A methionine in a helix near the C-terminus of the target, the Kluyveromyces protein KLLA0A07777p, is the most distinctive residue of this binding site. It lies in a hydrophobic strip bordered by acidic side chains, and the binder is a nanobody modelled against that surface. All structures and outcomes here are computed predictions that have not been tested experimentally.

Target sequence: MTVPENVLTTHQRVIQSCVLYNIVPRSIARAWEPQHLLWKGKLIVDELLHLDGSNQSTMMQPSLYRFRFVSDKEDGVDKEDINSDERLFCETQVISNLKELHTVLQRREKWYQIAMLCEGQHRHQIALELQIKDAYQMQLFEDIILRIRDEYEIFQEMYDGY

Starting binder sequence: QVQLVESGGGLVQAGGSLRLSCAASGSIFNLGIAGWYRQAPGKERELVAAISAGSSFTYYADSVKGRFTISRDNAKNTVYLQMNSLKPEDTAVYYCAAKDSSTGTKYWGQGTQVTVSS

Backbone model:
Amino acid sequence: MTVPENVLTTHQRVIQSCVLYNIVPRSIARAWEPQHLLWKGKLIVDELLHLDGSNQSTMMQPSLYRFRFVSDKEDGVDKEDINSDERLFCETQVISNLKELHTVLQRREKWYQIAMLCEGQHRHQIALELQIKDAYQMQLFEDIILRIRDEYEIFQEMYDGY
Amino acid sequence: QVQLVESGGGLVQAGGSLRLSCAASGSIFNLGIAGWYRQAPGKERELVAAISAGSSFTYYADSVKGRFTISRDNAKNTVYLQMNSLKPEDTAVYYCAAKDSSTGTKYWGQGTQVTVSS
């Protein structure tokens, strides 16, 4: 079940200068096949709190995360619109642990493989090549991913009940 | 064999402060993920605070947020718990736990008593 039923967005981070490409097979027969630009825009890292119907979050759960790739609008739509479904190109599954983080996001030499659920017929996961074209934005994204990884490592290794 | 040794516990009045330290004894230990647990009489042990190897993430139990601060000194392979605004309900044996980052082995200390009088 990939649709968040009971979540509260607690924080959002915006990563600018993101570009998505199809992944080109690396076989010798296809080494020259060109990549295609699929989309460019912003990557939103949503931090989500799981609401379980109780009035408190003392269940000691890590945050949930979701990555969304959203369009840039040229003509003056404000910041509130980053949550509009109309701007959404694709999104990941909700990430809740270290294994899911590794499934969704894999570092390659100079880019990330990211598994996104693309809109269309139904939610398929498609692995895409994510490039972040600005060095500052790339560093910001890497810092965010490190913090998410560290959070899940603490819950996996230190919190009783794993 | 590595042992983690806690120090800094004791008796303190409510509203007071204590600083706990946890250091490895006896052998080379590369401090990885570390944390502090506590266990009051008749209660289950609970995780109080934890810190990642790179210090990019810290965890605190809700009962101690804003009052306790975990920190680390990697040069000394030591983790600290600064406990401020102590309450009688903080009375417990406090245990350090840490992983050796090179082996992945998790070690526990023997505990230090913290008693907060009203």

Numbering is sequential along each chain and follows no antibody scheme. In the starting model, target M158 is surrounded by binder I33, Y37, L47 and A50, and its backbone accepts a hydrogen bond from Y37. The binder's CDR2 covers the target helix from D150 to F155, while CDR3 reaches target E157. Each trial is compared with the parent sequence, meaning the best design up to that point.

## Trial 1: I51F and K99R

Together, I51F in CDR2 and K99R in CDR3 are predicted to strongly disfavor binding to the target. In the parent sequence, binder I51 only grazes target I154, while K99 forms a salt bridge with target E157. The variant cannot be placed reliably on the target. Arginine keeps the charge but alters its geometry, and phenylalanine adds bulk at a position that probably helps support CDR2. Either replacement could be responsible.

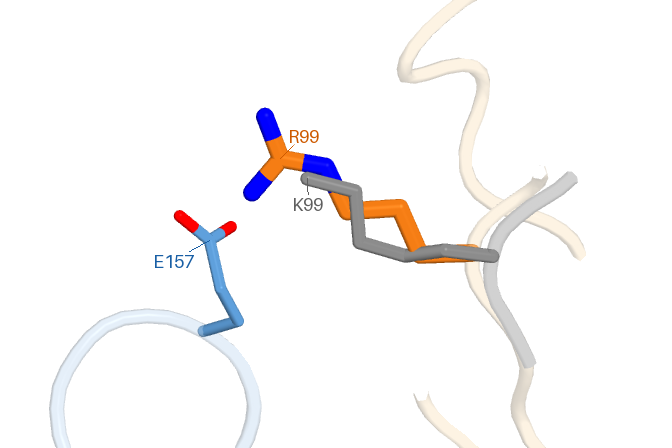
Binder replacement K99R near target E157, overlaid on the parent pose, with the old side chain in gray, the new one in orange and the target in blue. Here and below, any dashes link polar atoms that lie close in one sampled model; the discussion ignores those that don't recur across predictions.

## Trial 2: K106P

For the K106P variant, binding to the target probably deteriorates sharply. Binder K106, in CDR3, donates a hydrogen bond to the backbone of target E157, and with proline no dependable complex emerges. Proline cannot donate this bond and also restricts the backbone, so it may distort the loop as well as remove a contact.

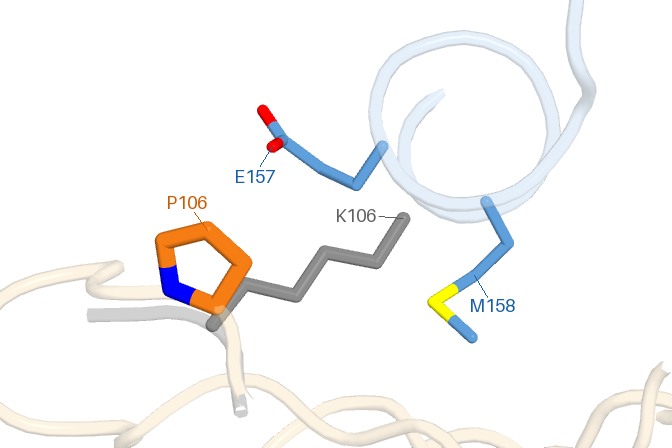
K106P overlaid on the parent pose, beside target E157 and M158.

## Trial 3: I51L and Y59N

For the variant with I51L and Y59N, the predicted strength of binding shrinks greatly. Binder Y59, in CDR2, lies against target M60, F155 and Y159, whereas I51 has almost no contact. The variant's position on the target is uncertain. A small, polar asparagine seems poorly suited to covering this hydrophobic patch, although the leucine may also contribute.

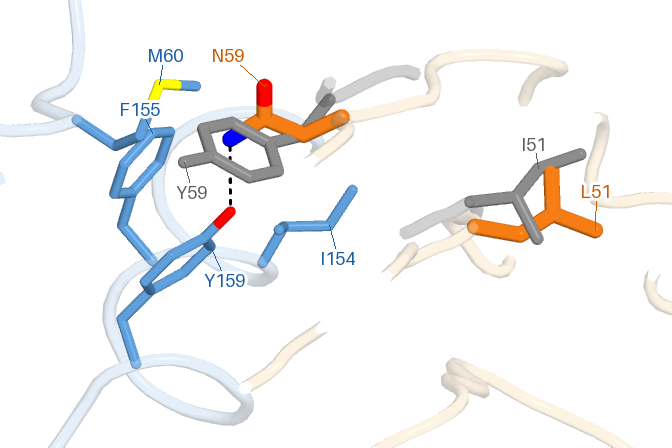
Y59N and I51L with target M60, I154, F155 and Y159.

## Trial 4: F57P

After F57P, the binder is expected to show a large loss in affinity relative to the parent sequence. The ring of binder F57 spans target D150, E151, I154 and F155, and the proline variant has no well-defined binding mode. Proline likely covers too little of the helix and may also disturb the shape of CDR2.

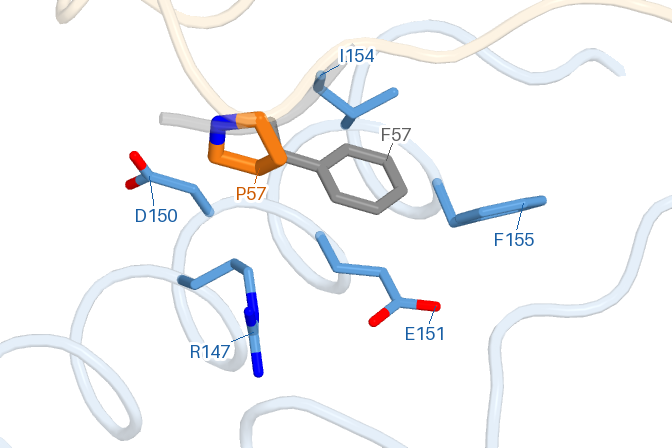
F57P overlaid on the parent pose, with target R147, D150, E151, I154 and F155.

## Trial 5: I33Y and I51L

I33Y with I51L gives a much worse binder in the prediction. Binder I33, in CDR1, nestles against target E153, I154 and M158, and no trustworthy pose remains after the replacements. Tyrosine may be too large for this central position. However, I51L also appears in trial 3 and is not tested alone, so it could underlie both losses.

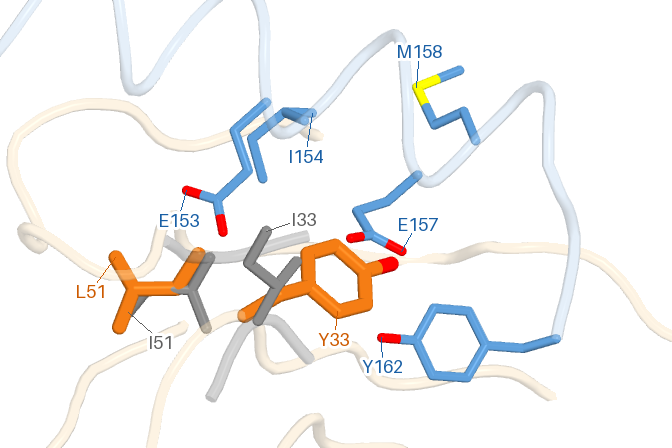
I33Y and I51L with target E153, I154, E157, M158 and Y162.

## Trial 6: S52H and S56G

The model suggests that S52H with S56G enhances recognition of the target. In the parent sequence, both CDR2 serines hydrogen bond to target D150. H52 keeps that bond, adds one to target E153 and reaches target I154, while G56 is left only brushing D150. Neighboring binder S55 now meets target L146 and R147 and bonds to D150 through its backbone. In exchange, binder A50 loses contact with target M158, and F57 with target F155.

Histidine is long enough to bridge the acidic residues, and glycine may let the loop settle closer to the helix, but their contributions are not separated. Both replacements enter the parent sequence.

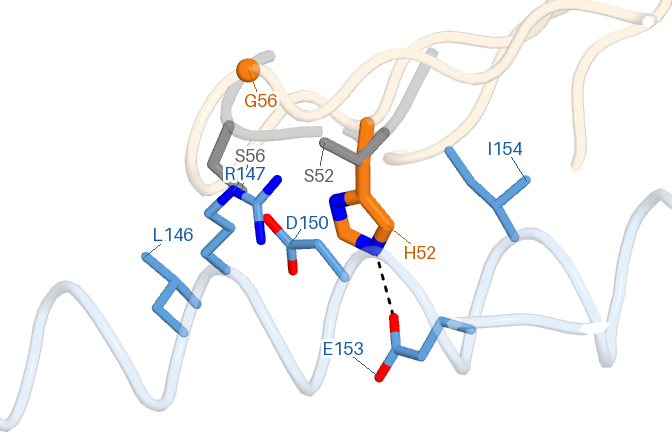
S52H and S56G with target L146, R147, D150, E153 and I154.

## Trial 7: H52Y

H52Y within the binder's CDR2 is predicted to strongly disfavor binding. The histidine links target D150 and E153, whereas the tyrosine variant finds no convincing position on the target. The longer ring, with its single distal hydroxyl, probably neither fits the space nor reproduces the hydrogen bonds of the imidazole.

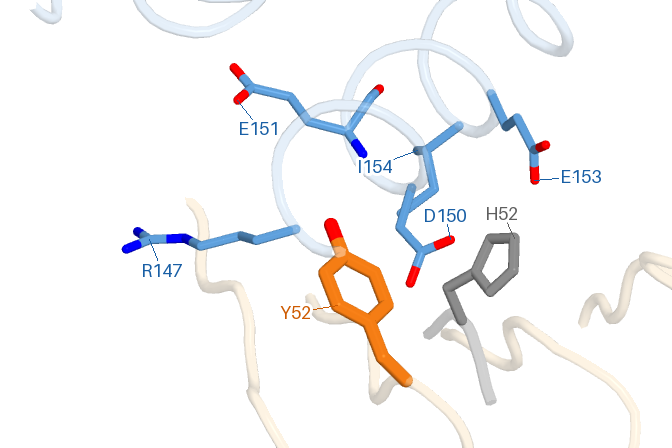
H52Y with target R147, D150, E151, E153 and I154.

## Trial 8: F57Y

For the F57Y variant, binding to the target probably improves. Both rings rest against target R147, D150, E151 and I154, so the contacts do not explain the gain. A hydroxyl may simply suit these largely charged surroundings while the ring continues to cover I154. Y57 is carried forward.

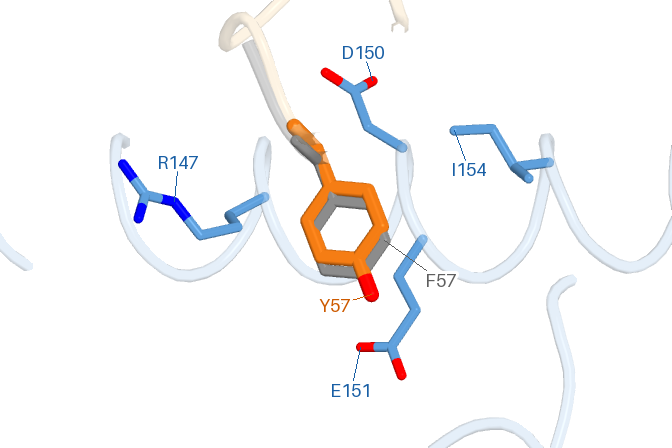
F57Y with target R147, D150, E151 and I154.

## Trial 9: S55Y and Y57N

For the variant with S55Y and Y57N, the computed strength of binding falls steeply. Binder S55 sits against target L146 and R147 and holds D150 through both its backbone and its side chain, while Y57 covers the adjoining helix surface. No reliable complex is obtained. The pair adds bulk at a close contact and removes a broad ring, and either change could be disruptive.

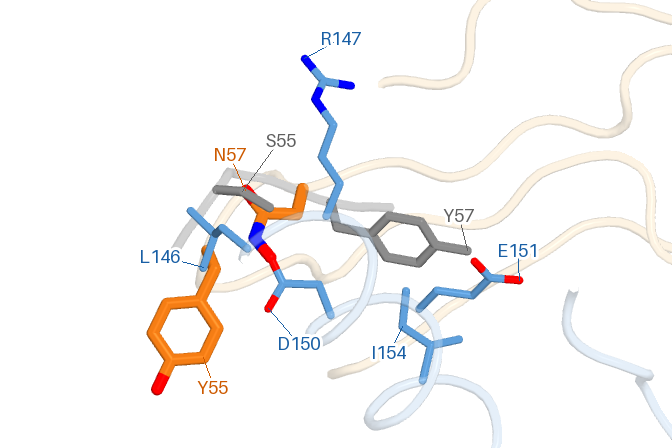
Y57N and S55Y with target L146, R147, D150, E151 and I154.

## Trial 10: I33P and Y57F

After I33P and Y57F, the binder is expected to show a loss in affinity relative to the parent sequence. Binder I33 contacts target E153, I154, E157 and M158, but proline retains only M158. F57 keeps the same partners as Y57, and binder H52 regains a hydrogen bond to target D150 that the parent model lacks. Reduced coverage at position 33 is a plausible cost, but Y57F undoes the gain of trial 8 and could itself account for the decline.

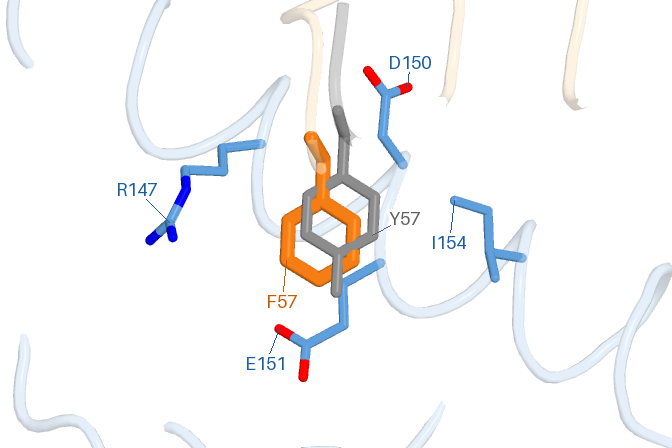
Y57F with target R147, D150, E151 and I154.

## Trial 11: A50N and Y59S

A50N with Y59S yields a far worse predicted binder. Binder A50 touches target I154, and Y59 covers target M60, I154, F155 and Y159. The model cannot settle on a pose for the variant. Both replacements put polar groups against a hydrophobic surface, and serine also leaves most of the ring's space empty. The result resembles trial 3, although neither trial isolates position 59.

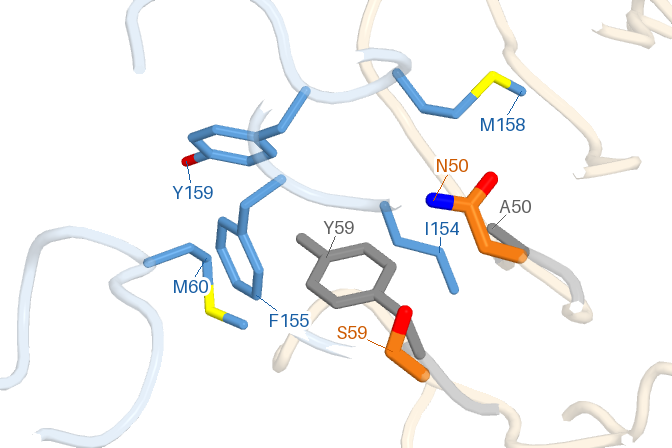
Y59S and A50N overlaid on the parent pose, with target M60, I154, F155, M158 and Y159.

## Trial 12: S55Y

The model suggests that S55Y alone severely hinders recognition of the target. The serine's hydrogen bonds to target D150 and its contacts with L146 and R147 give way to an ill-defined complex. This turn of CDR2 apparently lies too close to the helix to accept a large ring. S55Y is therefore enough to explain trial 9, which leaves the effect of Y57N unknown.

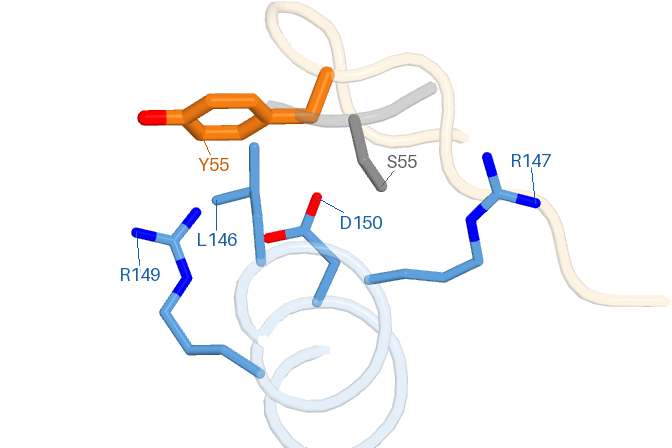
S55Y overlaid on the parent pose, with target L146, R147, R149 and D150.

## Trial 13: A34L and A97P

A34L in CDR1 and A97P in CDR3 together are predicted to strongly disfavor binding. Both binder alanines make only glancing contact with target M158, and the variant has no credible pose. Lost contacts explain little here. Leucine may crowd the nanobody's interior, or proline may disrupt the strand leading into CDR3.

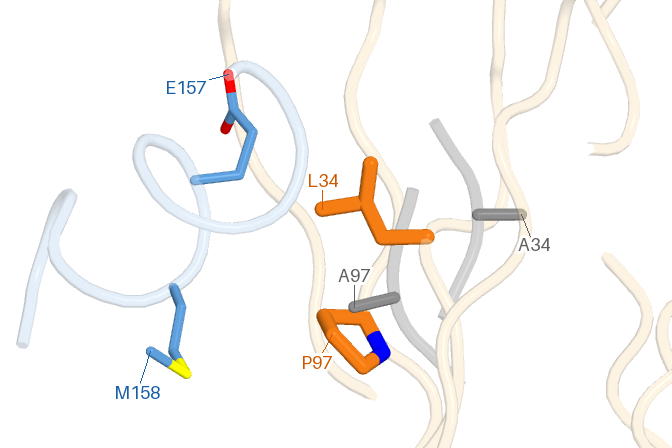
A34L and A97P with target E157 and M158.

## Trial 14: Y57K and A97P

For the variant with Y57K and A97P, binding probably deteriorates greatly. Binder Y57 lies across target R147, D150, E151 and I154, A97 is marginal to the interface, and the variant cannot be positioned with confidence. Lysine could in principle pair with the acidic residues, but it lacks the ring's flat surface. Because A97P is shared with trial 13, the loss cannot be assigned to lysine.

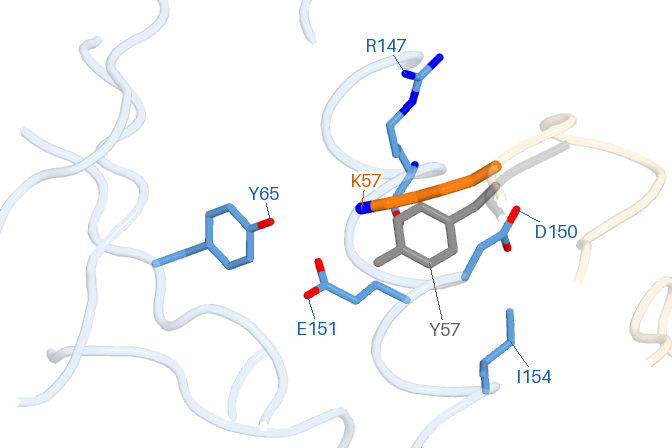
Y57K overlaid on the parent pose, with target Y65, R147, D150, E151 and I154.

## Trial 15: G35S and Y57R

For the variant with G35S and Y57R, the predicted strength of binding shrinks markedly. The binder adopts a different pose, in which R57 forms a salt bridge with target E151 and a hydrogen bond to target S63 in place of the tyrosine's contacts along the helix. Binder G35, in CDR1, lightly touches target M158, whereas S35 makes no consistent contact. The new charge pair evidently does not compensate for the original fit, though either replacement may cause the shift.

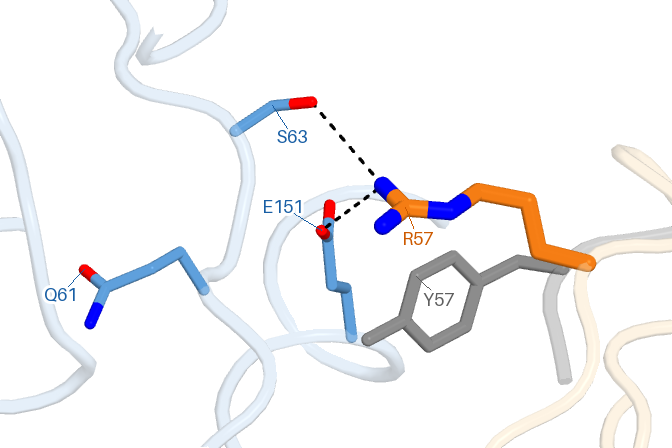
Y57R with target Q61, S63 and E151, with the parent binder overlaid on the variant's pose.

## Trial 16: A34S and Y59F

After A34S and Y59F, the binder is expected to show a gain in affinity over the parent sequence. Binder F59 keeps the tyrosine's contacts with target M60, I154, F155 and Y159, and S34, like alanine, only skims target M158. Binder H52 also recovers its hydrogen bond to target D150. Removing a hydroxyl may suit the hydrophobic patch, but the contacts change little and A34S may share the credit. Both replacements are retained.

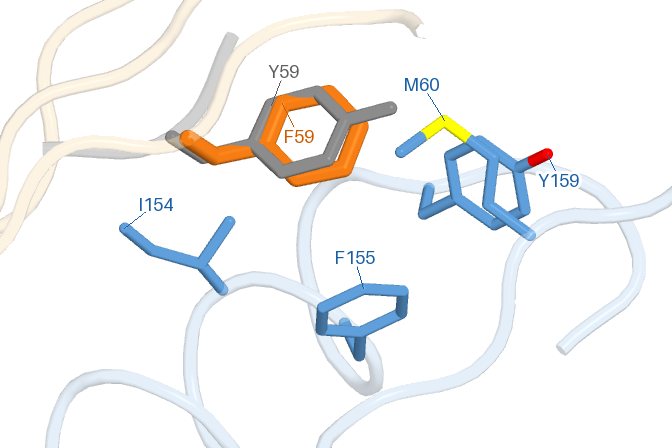
Y59F with target M60, I154, F155 and Y159.

## Trial 17: H52S and K106R

H52S with K106R makes a much worse binder according to the model. Binder S52 still bonds to target D150 but loses the histidine's contacts with E153 and I154. R106 forms a salt bridge with target E157, which K106 by now only grazes. Binder S101 gains a hydrogen bond to target E153, and F59 reaches target M158, but binder I33 and Y37 both lose M158, including the bond from Y37 to its backbone. The added contacts appear not to offset this loosening at the center of the site.

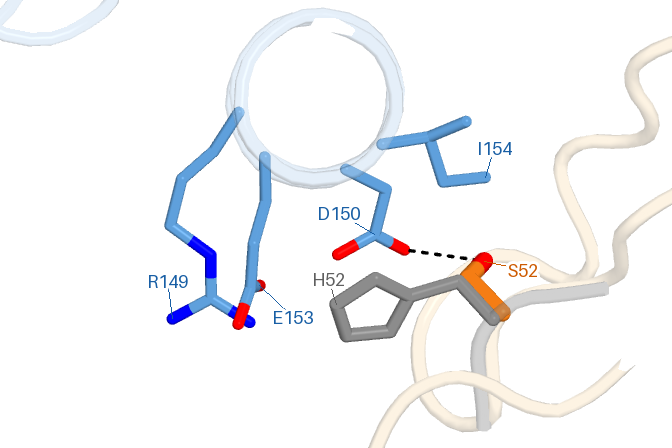
H52S with target R149, D150, E153 and I154.

## Trial 18: G56S and K106R

The model suggests that G56S with K106R greatly hinders recognition of the target. Binder S56, like glycine, hardly meets target D150, and R106 adds a hydrogen bond to the backbone of target E157. These contacts do not explain the loss. Serine may restrict a turn that benefits from glycine, or K106R, shared with trial 17, may be harmful in both.

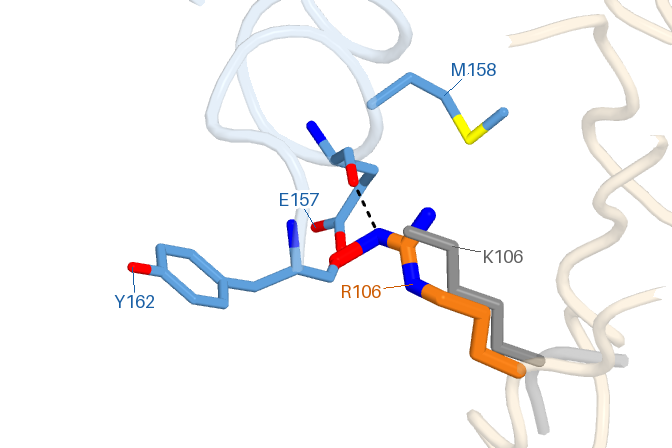
K106R with target E157, M158 and Y162.

## Final design

The best design is that of trial 16, which carries A34S, S52H, S56G, F57Y and Y59F. It is predicted to bind far better than the starting binder, and its interface is modelled with confidence.

Final binder sequence: QVQLVESGGGLVQAGGSLRLSCAASGSIFNLGISGWYRQAPGKERELVAAIHAGSGYTFYADSVKGRFTISRDNAKNTVYLQMNSLKPEDTAVYYCAAKDSSTGTKYWGQGTQVTVSS

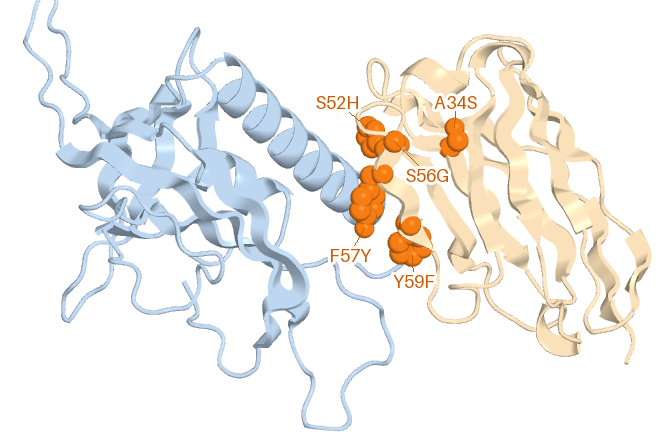
The final complex, with the target in pale blue, the binder in pale orange and the side chains that differ from the start as orange spheres.

## What the target favors

The predictions favor hydrophobic coverage of target I154, M158 and Y159 by binder I33, Y37, L47, A50 and F59, with Y37 also bonding to the M158 backbone. Aromatic rings are preferred at binder positions 57 and 59: tyrosine at 57, among charged residues, and phenylalanine at 59, against target M60, F155 and Y159, although the latter is tested only with A34S. Along the acidic border, they favor histidine at 52 to bridge target D150 and E153, a compact S55 and G56 turn beside D150, and K99 paired with target E157.

The clearest replacements to avoid are tyrosine at binder positions 52 or 55 and proline at 57 or 106. Small polar residues at 59, positive charges at 57, A97P, K106R and changes to I33 or I51 also fare poorly, but only in combinations that leave their individual effects uncertain. An added salt bridge does not improve the prediction when the existing fit along the helix is lost.